Designing a Minibinder Against Pyridoxamine 5'-Phosphate Oxidase

A tyrosine on one helix is the landmark of this site on pyridoxamine 5'-phosphate oxidase from Alphaproteobacteria. Nearby lie hydrophobic side chains, loops and a stretch of sheet bearing an aspartate.

Target: MDETLRREIVDILNRAKDMTLATIREDGYPQATTVSYASSGLHLYFGCADQSQKARNIAHDDRVSVAIALPYETWEQIRGVSLAGRAQRLTAPAEIDQAVRLMLAKFPQLAQYATQGLEGVALYRIVPEVFSVLDYRKGFGHTEFAEARDGTEPDRVEEADLESFPASDPPSWTGTSLR

Starting binder, 68 residues: DDDDDDDDDNEEVVKLIVELFNAMLKKQRDNDGNDEDRKKIRRLMRKIKKRMKGDDADRVIFFLESML

The tyrosine is Y113, and the binder's first helix lies against it, while its third helix runs past target F107 and L110 to the sheet. All structures are computed, and each effect comes from comparing predicted interfaces rather than from measurement. Every round alters the incumbent, the best design so far.

1. The first swap, N10K, is predicted to strengthen the interaction with the target. Position 10, on helix 1, rests against target Y113 both before and after, and binder V18 gains a contact with target G117. Lysine's longer chain may cover the ring better than asparagine does. The variant becomes the incumbent.

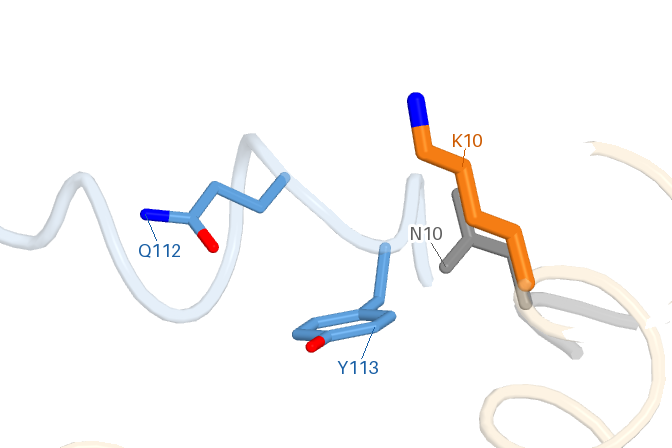
N10K beside target Q112 and Y113, with the old side chain gray, the new one orange and target residues blue. These views use one predicted model apiece and draw its polar contacts as dashes; the description keeps to bonds found in a majority of the models.

2. The set V60L+F63D+S66L+L68F falls far below the incumbent in predicted binding. Along helix 3, V60 had touched target Q109 and L110, F63 had met S36, F107 and L110, and S66 had hydrogen-bonded to S36. The terminal L68 only grazed the target. The variant finds no reliable placement. Putting a charge among hydrophobic residues makes F63D a suspect, but this round cannot separate the swaps.

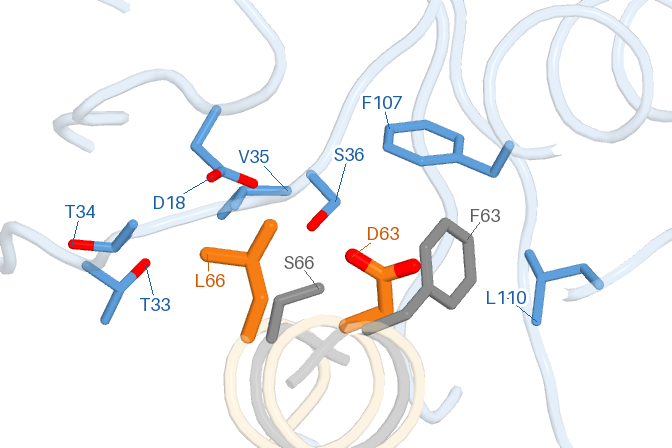
S66L and F63D overlaid on the earlier pose, near target V35, S36, F107 and L110.

3. Against the incumbent, V13L loses on predicted affinity. Leucine still reaches target Y113 from helix 1, as valine does, but binder K10 shifts from Y113 to Q112, and V18 leaves target G117. Leucine branches farther from the backbone, which may disturb how its neighbors sit around the ring.

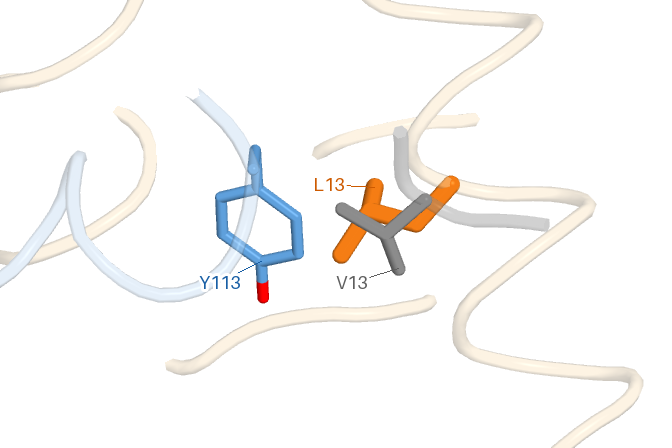
V13L beside target Y113.

4. If V13I is introduced instead, binding is expected to stay about the same. Isoleucine keeps the contact with target Y113. It matches leucine in size but branches next to the backbone like valine, suggesting that shape matters more than volume here. The incumbent keeps V13.

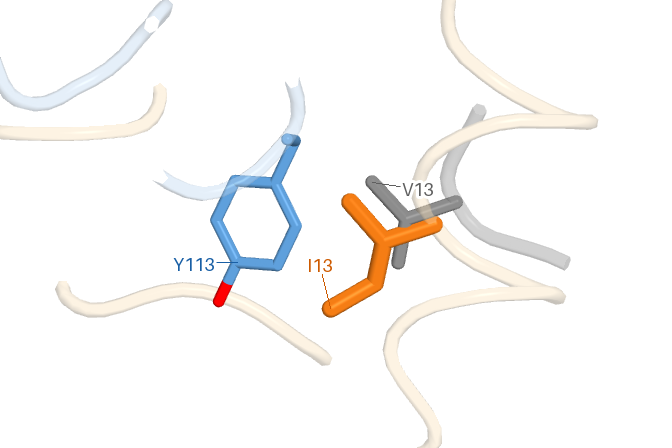
V13I beside target Y113.

5. The computed outcome of R59Y is a large loss. From helix 3, arginine forms a salt bridge with target D18, hydrogen-bonds to S36 and lies along F107 and Q109. Tyrosine offers a ring and a hydroxyl but no positive charge to pair with the aspartate, and the binder no longer docks convincingly.

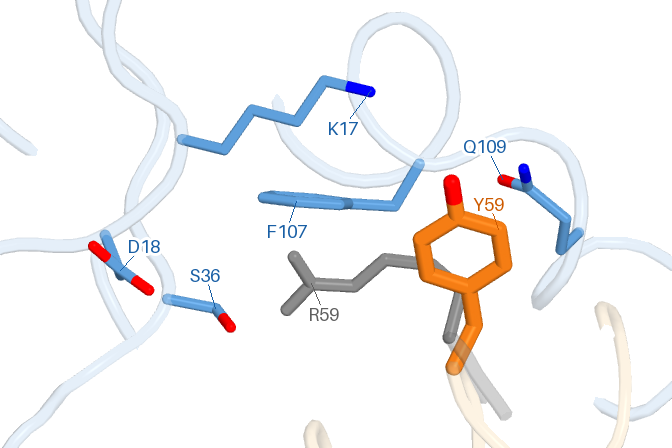
R59Y among target D18, S36, F107 and Q109.

6. R59K is predicted to weaken the interaction greatly. Although the charge is preserved, the binding position again becomes uncertain. Arginine's longer reach and flat guanidinium group probably let it engage target D18 and S36 together, as lysine's single amino group may not. R59 stays.

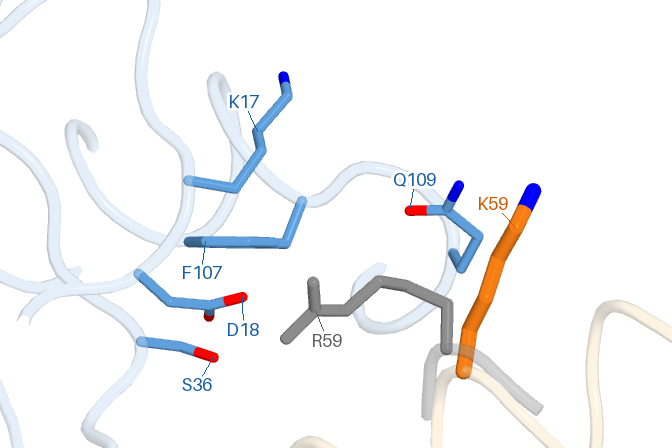
R59K among target D18, S36, F107 and Q109.

7. In the model, D56Y underperforms the incumbent by a wide margin. This helix 3 position touches target Q109 with either side chain, while the distant contact between binder V18 and target G117 disappears. The ring may be too bulky, but the contacts do not explain so large a drop.

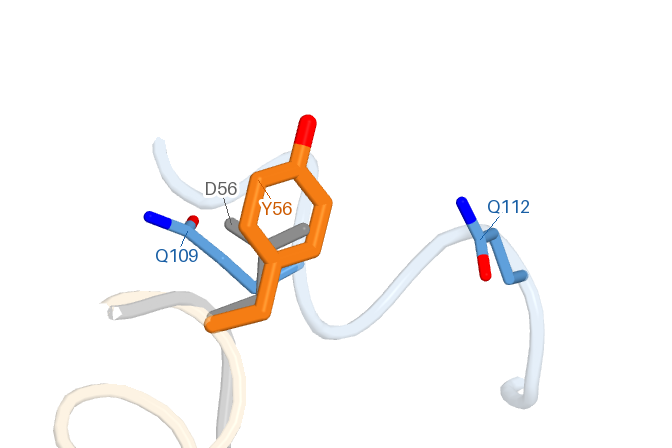
D56Y beside target Q109 and Q112.

8. Compared with the incumbent, F63E loses heavily on predicted affinity. The phenylalanine had nestled against target S36, F107 and L110; with glutamate, no dependable complex emerges. The likely cost is twofold, since hydrophobic packing is removed and a carboxylate faces a largely nonpolar surface. This supports the suspicion about F63D, without testing that swap alone.

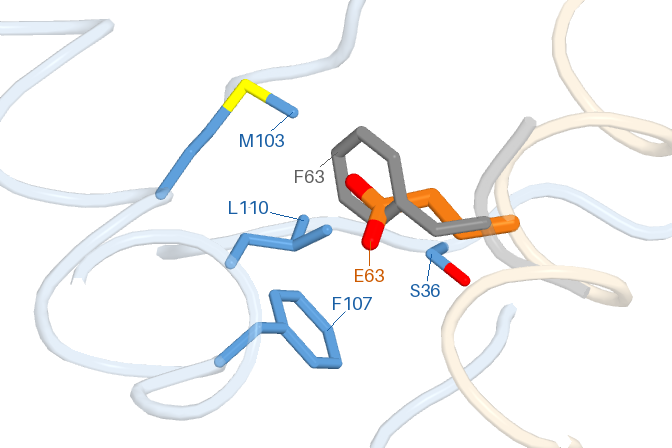
F63E among target S36, M103, F107 and L110.

9. With V14T+V18G+V60Y+F62A, binding is expected to weaken sharply. On helix 1, V14 had met target Y113 and V18 had met G117. On helix 3, V60 had touched target Q109 and L110, and F62 had covered D18 and T34. The variant has no well-defined pose. Glycine can loosen a helix, tyrosine may crowd a valine's space, and alanine gives up a ring's surface, but none can be singled out.

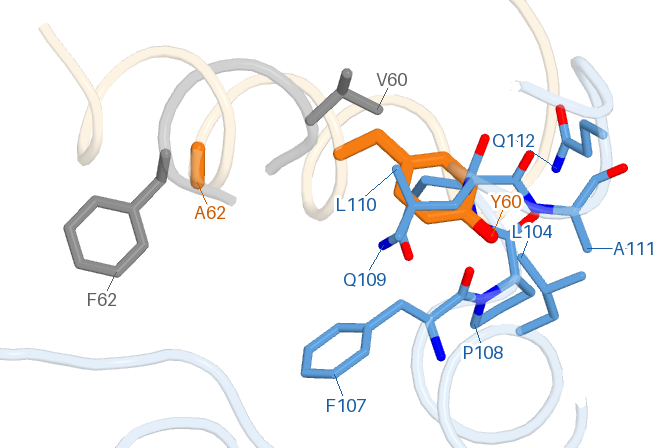
V60Y and F62A overlaid on the earlier pose, with target F107, Q109 and L110.

10. The predicted result of F62R is a steep loss. Arginine might seem a natural partner for target D18, yet replacing the ring that lies on D18 and T34 leaves the binder without a credible placement. Binder R59 already pairs with that aspartate, so another positive charge may compete with it while sacrificing flat packing surface.

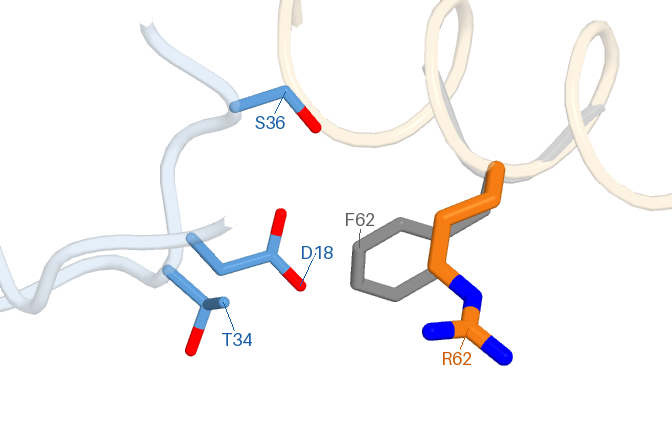
F62R near target D18, T34 and S36.

11. F21W is predicted to strengthen the interaction. On helix 1, phenylalanine touches target L118 and V121. Tryptophan keeps both, extends to A49 and hydrogen-bonds to the backbone of E119, although binder V18 loses target G117. The larger ring and its NH donor appear to suit a hydrophobic patch edged by loop backbone. This variant is the new incumbent.

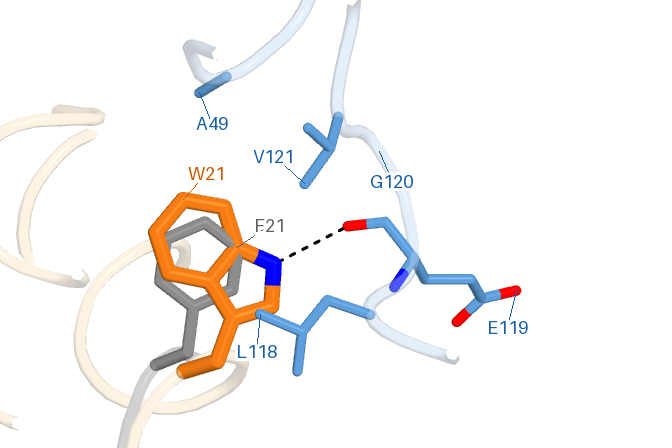
F21W among target A49, L118, E119 and V121.

12. The set E12I+V14A+K27L+D35P outperforms the incumbent in modelled binding. Only position 14 touches the target steadily, meeting Y113 as either valine or alanine; positions 12 and 27 on helix 1 and 35 on helix 2 have no lasting contact before or after. Elsewhere, binder R29 gains a salt bridge to target D50. A small adjustment of the helices could allow this, though no individual swap can claim the credit. The whole set is carried forward.

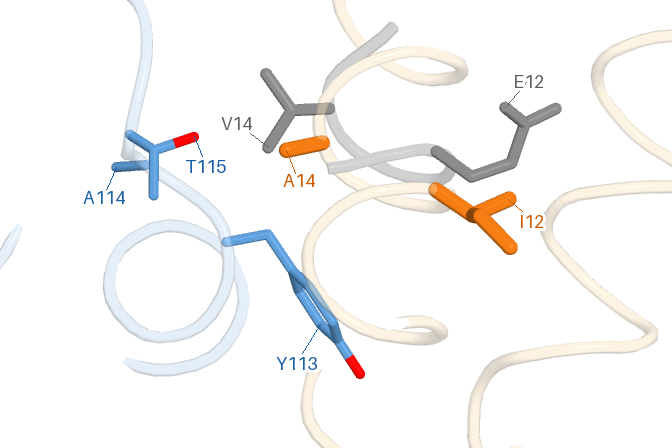
V14A and E12I, with target Y113, A114 and T115.

13. Against this incumbent, R29F+M52F+F63L+L68I loses badly on predicted affinity, with no trustworthy docking. R29F removes the charge paired with target D50. M52F changes a loop residue that rested on target Y113, and F63L takes away the ring that met M103, F107, L110 and S36. L68I alters only a glancing contact. Several explanations are plausible, so the round does not show whether leucine alone could serve at position 63.

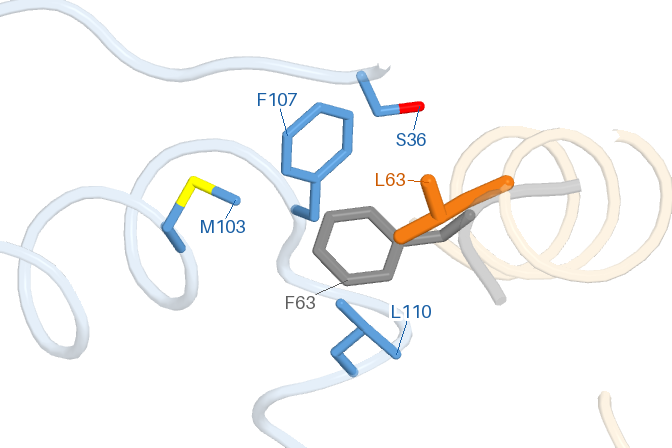
F63L overlaid on the earlier pose, among target S36, M103, F107 and L110.

14. If S66L is introduced alone, binding is expected to weaken. Near the end of helix 3, serine touches target V35 and hydrogen-bonds to S36, including its backbone. Leucine meets target T34 and V35 and makes a backbone hydrogen bond to K54, but the bonds to S36 vanish, and binder F62 loses target D18 and T34. The extra bulk seems to displace a useful neighbor. This milder loss suggests that S66L was not the whole story in round 2.

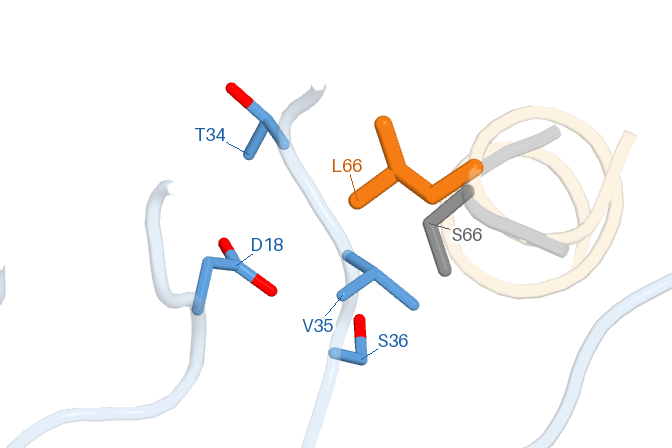
S66L near target D18, T34, V35 and S36.

15. The computed outcome of I41V is essentially no change. This helix 2 position makes no steady contact with the target in either form, so trimming a methyl group plausibly leaves the interface undisturbed. The incumbent keeps I41.

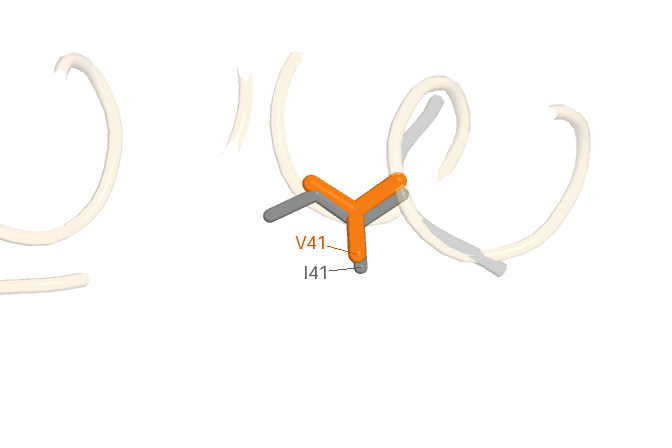
I41V, with no target residue close enough to be drawn.

The best design overall is the one from round 12, carrying N10K+E12I+V14A+F21W+K27L+D35P. Its interface is confidently modelled, and its predicted binding is far better than that of the starting design.

Final binder: DDDDDDDDDKEIVAKLIVELWNAMLKLQRDNDGNPEDRKKIRRLMRKIKKRMKGDDADRVIFFLESML

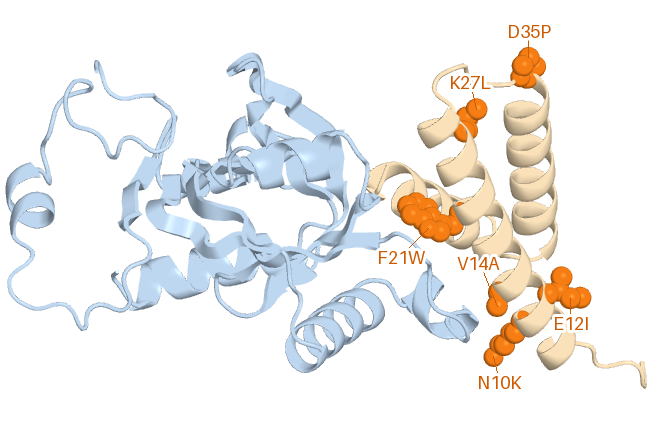
The final complex, with the target pale blue, the binder pale orange and side chains that differ from the start shown as orange spheres.

On helix 3, the predictions favor arginine at binder position 59, bridging target D18 and S36, and phenylalanines at 62, over D18 and T34, and at 63, against M103, F107 and L110. They prefer a small hydrogen-bonding serine at 66. Binder V60 against target L110 and the backbone bond from M67 to target A49 also belong to this surface, though neither is tested alone.

On helix 1, they favor tryptophan at 21, reaching target A49, L118, V121 and the E119 backbone. Target Y113 is best surrounded by lysine at binder position 10 and valine or isoleucine at 13, accompanied in the final design by A14, I17 and the loop residue M52. Binder R29 adds a salt bridge to target D50, whose separate worth is unknown.

The swaps the predictions disfavor are lysine or tyrosine at 59, a charged residue in place of the ring at 62 or 63, tyrosine at 56, and leucine at 13 or 66.